What a nanobody needs at a helical face of a RelE/ParE family protein

What should a binder put against a leucine that sits on a helix, with acidic residues, a tyrosine and other greasy side chains close by? That leucine belongs to a plasmid stabilization system protein of the RelE/ParE family from Lachnospiraceae, whose relatives are best known as the toxins of bacterial toxin-antitoxin pairs. Structures and binding outcomes here are all computed, and none has been measured.

The target's sequence, which may be one domain of the protein: MIYNIISTEEMEILLDECIRYLIFKLKNKGAAQHLLEGVSQIYDMLETNPYVYKISQDYFMKSFEYHEAKVTGMDYVIIYKIVDKNVYILGIFHTLENYENKIRLFWKKDIF

The binder is a nanobody, and this is its starting sequence: EVQLVESGGGLVQAGGSLRLSCVASGITLKGKIQAWYRQPPGNERDWVATIFRKITLYADSVKGRFTVSRDNAKNTLYLQMNSLEPEDTATYYCWDGKSNIWGQGTLVTVSS

Predicted complex (target, then binder):
Amino acid sequence: MIYNIISTEEMEILLDECIRYLIFKLKNKGAAQHLLEGVSQIYDMLETNPYVYKISQDYFMKSFEYHEAKVTGMDYVIIYKIVDKNVYILGIFHTLENYENKIRLFWKKDIF
Amino acid sequence: EVQLVESGGGLVQAGGSLRLSCVASGITLKGKIQAWYRQPPGNERDWVATIFRKITLYADSVKGRFTVSRDNAKNTLYLQMNSLEPEDTATYYCWDGKSNIWGQGTLVTVSS
Repeated sequence: MIYNIISTEEMEILLDECIRYLIFKLKNKGAAQHLLEGVSQIYDMLETNPYVYKISQDYFMKSFEYHEAKVTGMDYVIIYKIVDKNVYILGIFHTLENYENKIRLFWKKDIF
Repeated sequence: EVQLVESGGGLVQAGGSLRLSCVASGITLKGKIQAWYRQPPGNERDWVATIFRKITLYADSVKGRFTVSRDNAKNTLYLQMNSLEPEDTATYYCWDGKSNIWGQGTLVTVSS
């Protein structure tokens, strides 16, 4: 079964911010390249097996059945939701930031 | 059958331009990660540029001179190479990250 991957506008903004941070603040194009490859690999997995990544343990995100996919070998997490045959990629966050609170704020602003 | 076929290489004078094409068949490039690599004579394969959705990355040696793009309707990846230098002489390869398939390469020779 093939799912339709929908990269939301907020995901595109957040990913661009992560890439720009790695390139311009950290001066690390290798890490930026690895992040893009890792994100692409998660998108590929989600096309055929979107339930392989667990639902978040945060009570708010769990109540909306948001899944967390960690980028292999990097400190980034992708948040997504499955609706029928569509997988909505909601955002990407650094694992050490308080992304659960950021997601609550996005939800209050009708970003999701 | 899954294939990536590069074309557009050739002999060019320093300061000139070439446009490389990579036509995909049996796979769809849209929404996936692709890259250009090059292998100078007698050397290892070096990364040149990456494209994933709206994001592009470039090696320092080509930034500002090379542009990677994709035409989804033609299922074709491009590399526009301007202000060519003799150090750009190499066999150029396209790569699709989803399939992990490489093209056979196209030779670019930049004469002084």

Residues are counted sequentially along each chain as shown. The leucine is the target's L36. In the starting model it meets I33 of the binder's CDR1 and F52, I55 and L57 of CDR2. Around this greasy center lie charges: the binder's K32 pairs with the target's D44 and E47, K54 with E12, and framework D60 with K29. The starting design is the first reference. Each trial changes the reference of the moment, and a swap is kept only if the prediction improves.

What happens if two CDR2 side chains facing L36 change together, F52Y/L57G? The pair comes out far behind in the prediction, and the reference stays. F52 had packed on the target's L15, L36, V39, S40 and Y43, and L57 on A32, Q33 and L36; with both swaps the model finds no placement it can trust. Glycine has no side chain to fill L57's place, which probably hurts, but the trial cannot separate that from the hydroxyl added at 52.

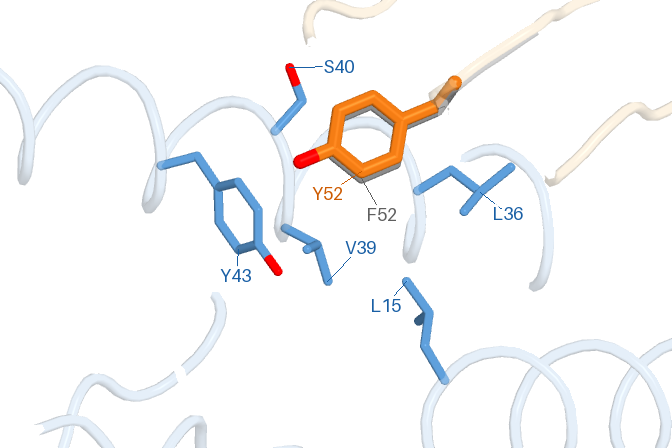
The F52Y swap, laid onto the earlier design's pose, with the old side chain in gray, the new one in orange and the target's L15, L36, V39, S40 and Y43 in blue. Each close-up shows one of several predicted models, with close polar atoms joined by dashes; the description keeps to bonds found in a majority of the models.

Could position 57 take a longer polar side chain, with its CDR2 neighbor changed too, as in T50Q/L57Q? This is computed to be strongly unfavorable, and the reference is unchanged. T50 had only grazed the target's Q33, while L57 lay on A32, Q33 and L36. The variant has no dependable pose. A likely reason is that a polar amide suits the greasy L36 less well than leucine does, though T50Q may share the blame.

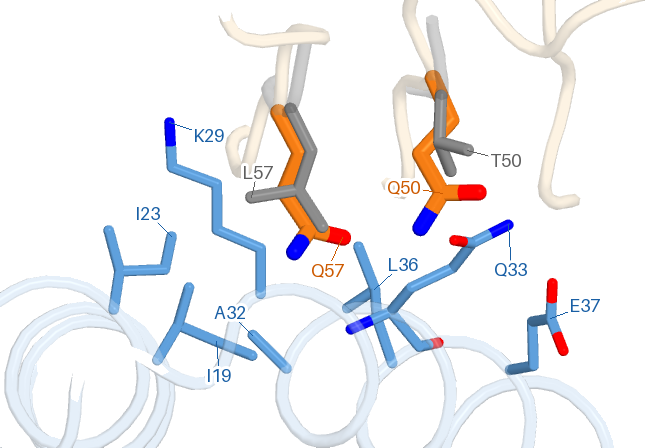
The L57Q and T50Q swaps beside the target's I19, I23, K29, A32, Q33, L36 and E37.

Does one positive charge serve as well as another? K32R/R53H tests this in CDR1 while also changing an arginine in CDR2. The pair is predicted to diminish binding, plainly though not drastically, and is not kept. K32 had paired with the target's D44 and E47, but R32 holds no lasting contact. H53 still packs on Y43, as R53 did. Since arginine is also positive, charge alone doesn't explain the loss; the longer, bulkier side chain may fit less well here.

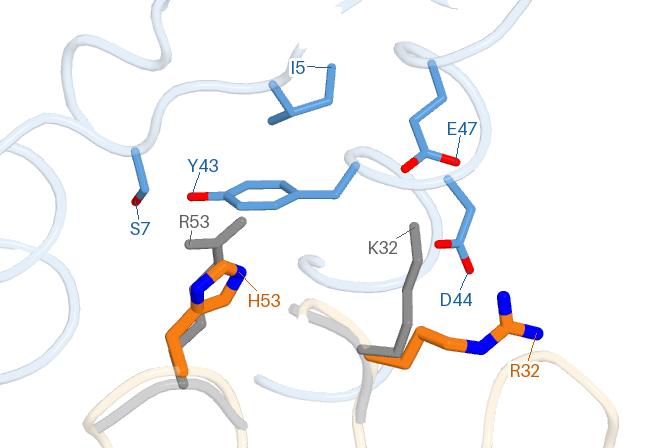
The K32R and R53H swaps near the target's I5, S7, Y43, D44 and E47.

What does a single hydroxyl matter at the end of CDR2? Y58F removes it and leaves the ring. The swap comes out ahead in the prediction, so F58 is carried forward in the new reference. The one listed contact, a hydrogen bond from the binder's own backbone to the target's K29, is the same before and after. It doesn't depend on the side chain, so the contacts leave the gain unexplained.

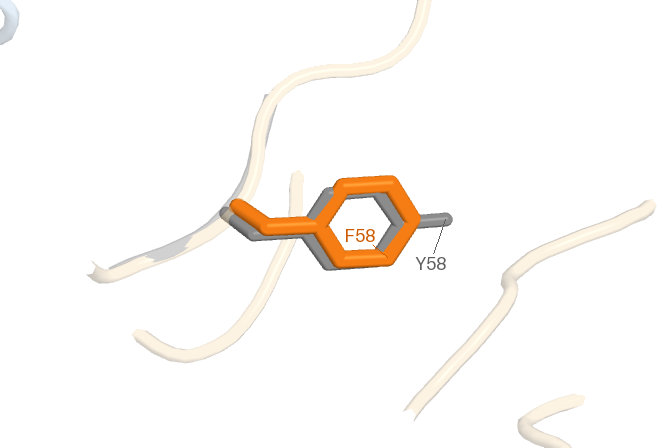
The Y58F swap, with no target residue close enough to be drawn.

Suppose the center of the interface becomes more polar, with I33T in CDR1 and T50D in CDR2. How does it fare? There is a large predicted loss, and the reference holds. I33 had covered the target's L36, E37 and S40, while T50 only brushed Q33 and L36. Neither new side chain can be placed with confidence. Threonine is smaller and more polar than isoleucine, and aspartate brings a charge near a leucine; either could be at fault.

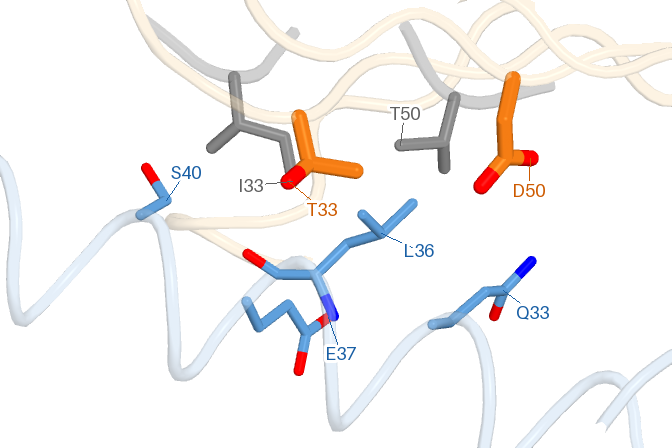
The I33T and T50D swaps near the target's Q33, L36, E37 and S40.

Can the binder give up two positive charges at once, through R53T in CDR2 and K98F in CDR3? Binding is predicted to diminish sharply, and neither swap is kept. T53 just grazes the target's Y43, where R53 had packed. F98 still lies against D44, and the unchanged T50 gains both packing and a hydrogen bond with Q33. Those contacts evidently don't make up the difference, perhaps because phenylalanine has no charge to offer the acidic D44 and threonine is so much shorter than arginine.

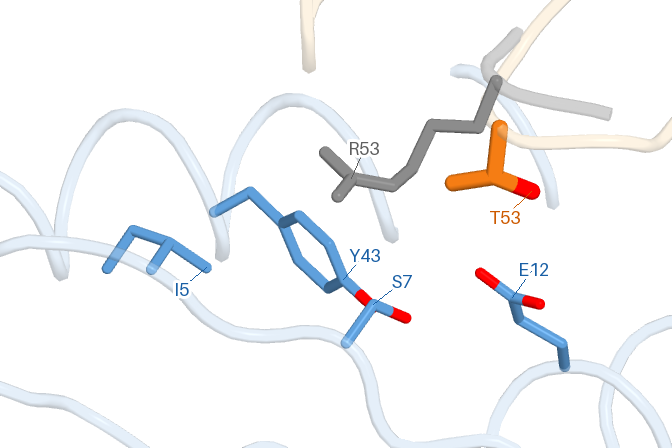
The R53T swap near the target's I5, S7, E12 and Y43.

What if position 57 grows instead of shrinking, with L57W, while its neighbor changes by F58L? The pair comes out ahead, and both W57 and L58 join the reference. L57 had packed on the target's A32, Q33 and L36. W57 reaches D16, I19, R20 and L36, and adds a hydrogen bond to D16. L58 loses the backbone bond to K29 and only skims F24. Elsewhere K32 loses E47 and K54 its packing on E12, while W47 moves from Q33 to I23 and K29, and I55 gains E12. Tryptophan's large aromatic surface plausibly helps, but the two swaps are not separated.

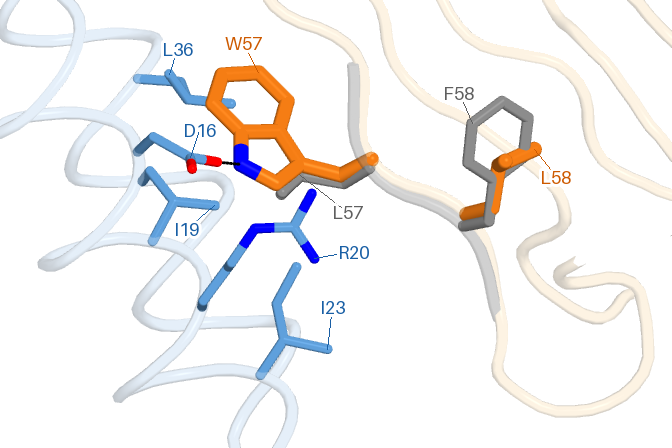
The L57W and F58L swaps, with the old binder laid onto the new pose, near the target's D16, I19, R20, I23 and L36.

Would plain aliphatic side chains do at two neighboring CDR2 positions, as in F52L/R53V? The answer is a large predicted loss, and the reference stands. F52 had packed on the target's L15, L36, V39, S40 and Y43. R53 had packed on Y43, and its side chain had bonded to the backbone of I5. With both replaced, no reliable pose emerges. Valine cannot form that side-chain hydrogen bond, and leucine lacks the aromatic ring, so either change may contribute.

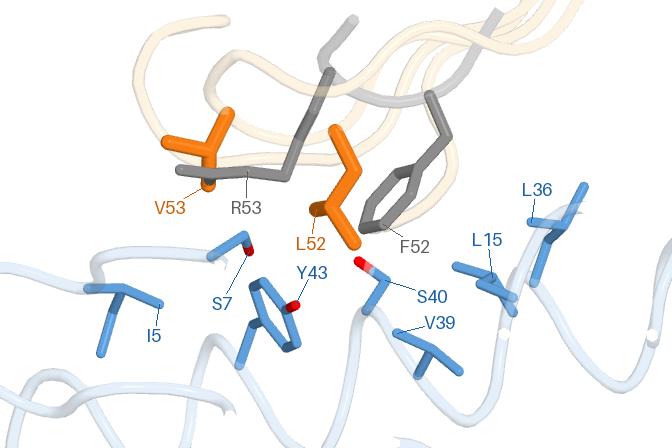
The F52L and R53V swaps near the target's I5, S7, L15, L36, V39, S40 and Y43.

How about exchanging one greasy side chain for another at two places, I33F in CDR1 and I55L in CDR2? This pair is computed to be favorable, and F33 and L55 enter the reference. F33 keeps the target's L36 and E37 but no longer packs on S40, and L55 keeps the same neighbors I55 had, E12, L15 and D16. The listed contacts hardly change, so they don't account for the gain, and credit cannot be divided between the two.

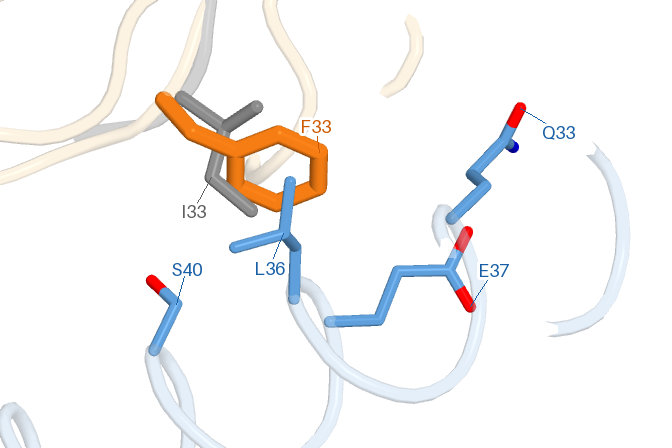
The I33F swap near the target's Q33, L36, E37 and S40.

Does the branching of a small greasy side chain matter at position 58? L58I comes out level with the reference, which is kept. Leucine and isoleucine alike only skim the target's F24. With so little contact to alter, and two side chains of the same size and character, a level result is what one might expect.

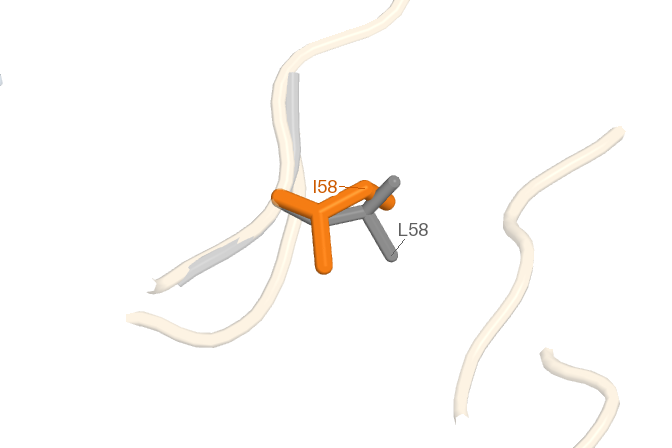
The L58I swap, with no target residue close enough to be drawn.

Can the CDR2 core be trimmed while staying greasy, as in F52L/L55V? The pair falls far behind in the prediction, and is dropped. F52 had covered the target's L15, L36, V39, S40 and Y43, and L55 had covered E12, L15 and D16; the variant settles in no trustworthy position. Both replacements are smaller, so a less well filled surface is a fair guess, though which swap costs more is unknown.

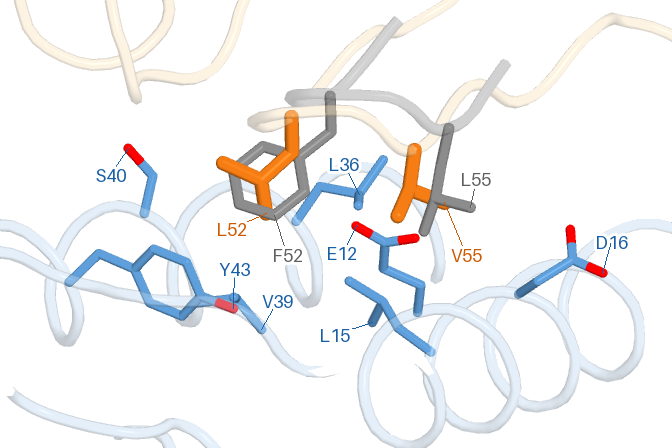
The F52L and L55V swaps near the target's E12, L15, D16, L36, V39, S40 and Y43.

Is there room to gain from a big aromatic ring at position 56 of CDR2? T56Y is predicted neither to boost nor to diminish binding, and the reference keeps T56. Threonine and tyrosine both merely brush the target's R20. The larger ring seems to find no additional surface to cover.

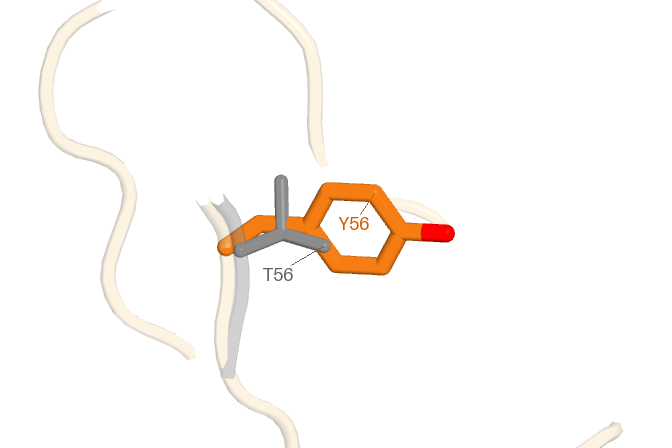
The T56Y swap, with no target residue close enough to be drawn.

Does K54 still need its charge? K54V in CDR2 takes it away. The prediction shows no real difference, and K54 stays. Lysine had paired with the target's E12 in the starting model, but in the current reference it only grazes that residue, whereas V54 packs against it. Losing a charge that was no longer in a salt bridge may simply cost little.

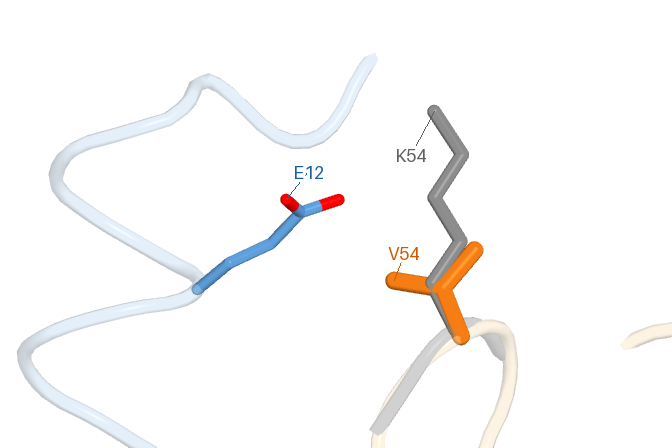
The K54V swap beside the target's E12.

What if two side chains along the helix turn polar, L55N/W57H? This is computed to be very unfavorable, and the reference is untouched. L55 had packed on the target's E12, L15 and D16; W57 had bonded to D16 and packed on I19, R20 and L36. No firm pose remains. Asparagine and histidine are both more polar and offer less greasy surface, a probable handicap beside L15, I19 and L36, but the two effects stay mixed.

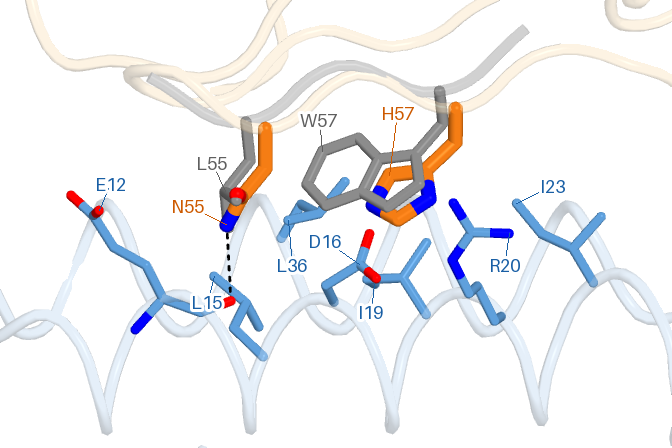
The L55N and W57H swaps near the target's E12, L15, D16, I19, R20, I23 and L36.

And F52Y by itself, with no partner to confuse the matter? It comes out far behind, and F52 is retained. Here the whole pose shifts. Y52 packs on the target's S7 and Y43, giving up L15, L36, V39 and S40. F33 loses E37, and R53 trades its contacts with I5 and Y43 for a salt bridge with E12. Y37 gains a hydrogen bond to E37, and W47 packs on Q33. The likeliest reading is that the added polar hydroxyl is poorly suited to the greasy place where the phenylalanine ring sat.

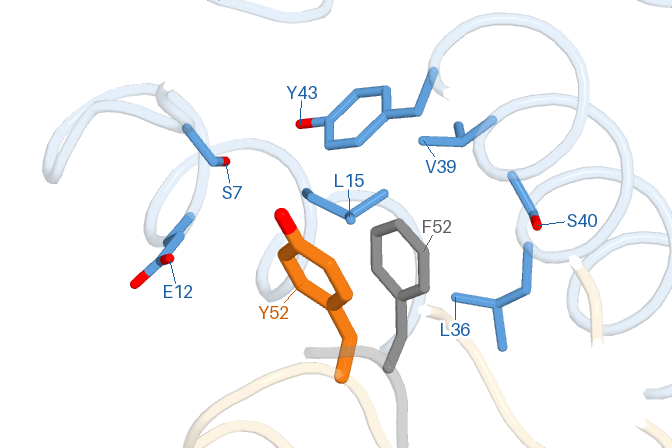
The F52Y swap near the target's S7, E12, L15, L36, V39, S40 and Y43.

Could flexible, greasy methionine stand in at both places, F52M/L55M? There is a large predicted loss, and the reference remains. M52 keeps the target's L36, V39 and S40 but loses L15 and Y43; M55 keeps E12 and L15 but loses D16. R53 gives up its bond to the backbone of I5 and forms a salt bridge with E47. Methionine has no aromatic ring, which may matter at 52, yet the pair leaves the shares unresolved.

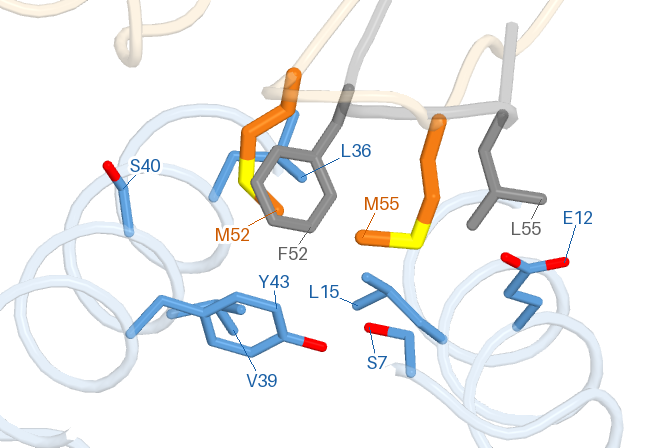
The F52M and L55M swaps near the target's S7, E12, L15, L36, V39, S40 and Y43.

What of a stiff residue at 52 and a charged one at 55, F52P/L55R? Binding is predicted to diminish greatly, so both are rejected. The packing of F52 on L15, L36, V39, S40 and Y43, and of L55 on E12, L15 and D16, gives way to a model with no settled pose. Proline is much smaller than phenylalanine, and arginine puts a charge where a greasy side chain met L15; either could be responsible.

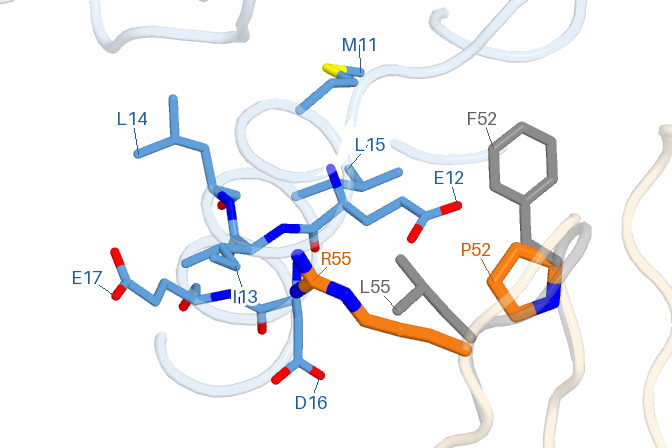
The F52P and L55R swaps, laid onto the earlier design's pose, near the target's M11, E12, I13, L14, L15, D16 and E17.

Can CDR3 swap its partners, W95N/K98H? The prediction puts the pair level with the reference, which is kept. W95 had packed on the target's Q33, and N95 holds nothing steadily. K98 had a salt bridge with D44; H98 instead makes hydrogen bonds to S40 and D44 and packs on S40, Q41 and D44. R53 loses its bond to the backbone of I5. New contacts at 98 may offset those lost elsewhere.

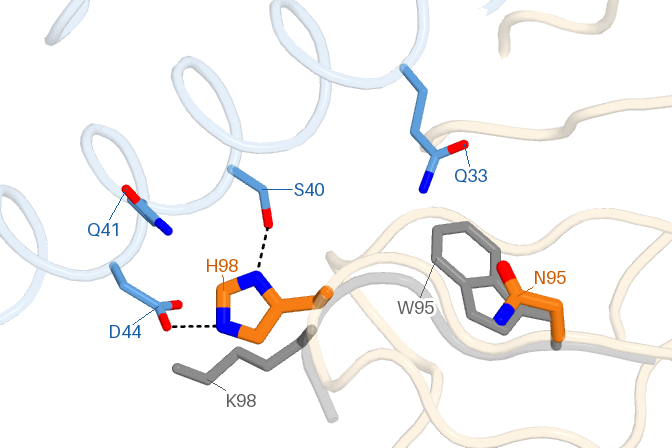
The W95N and K98H swaps near the target's Q33, S40, Q41 and D44.

The best design overall is therefore the reference that combines I33F/I55L/L57W/Y58L, a large predicted gain over the start, with a confidently modelled interface: EVQLVESGGGLVQAGGSLRLSCVASGITLKGKFQAWYRQPPGNERDWVATIFRKLTWLADSVKGRFTVSRDNAKNTLYLQMNSLEPEDTATYYCWDGKSNIWGQGTLVTVSS

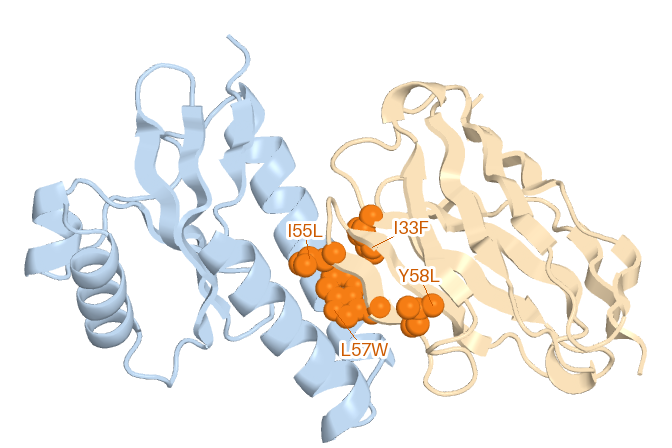
The whole final complex, with the target in pale blue, the binder in pale orange and the side chains that differ from the start as orange spheres.

So what does this target want from a binder? The predictions favor a greasy center with charges at its edge. Position 52 is the clearest case: they favor phenylalanine, facing L15, L36, V39, S40 and Y43. Tyrosine alone is heavily penalized there, and leucine, methionine and proline all fail in company with other swaps. Position 57 favors a large aromatic, tryptophan, along D16, I19, R20 and L36; glycine, glutamine and histidine fare badly, though always in pairs.

Positions 33 and 55 favor sizeable greasy side chains, phenylalanine or isoleucine at 33 against L36 and E37, leucine or isoleucine at 55 against E12, L15 and D16. Polar replacements at either are best avoided, with the caution that each was tried alongside another swap.

At the edge, the predictions favor keeping K32 near D44 and R53 near I5 and Y43, although their replacements were never tested alone. Position 98 favors a side chain that can pair or hydrogen-bond with D44: lysine does, and histidine holds level in its pair, while phenylalanine appears only in a losing one. Position 58 does better without tyrosine's hydroxyl, and leucine and isoleucine are equivalent there. Positions 54 and 56 look tolerant, so effort there promises little. The thing to avoid above all is a polar or undersized side chain in the middle, around L36.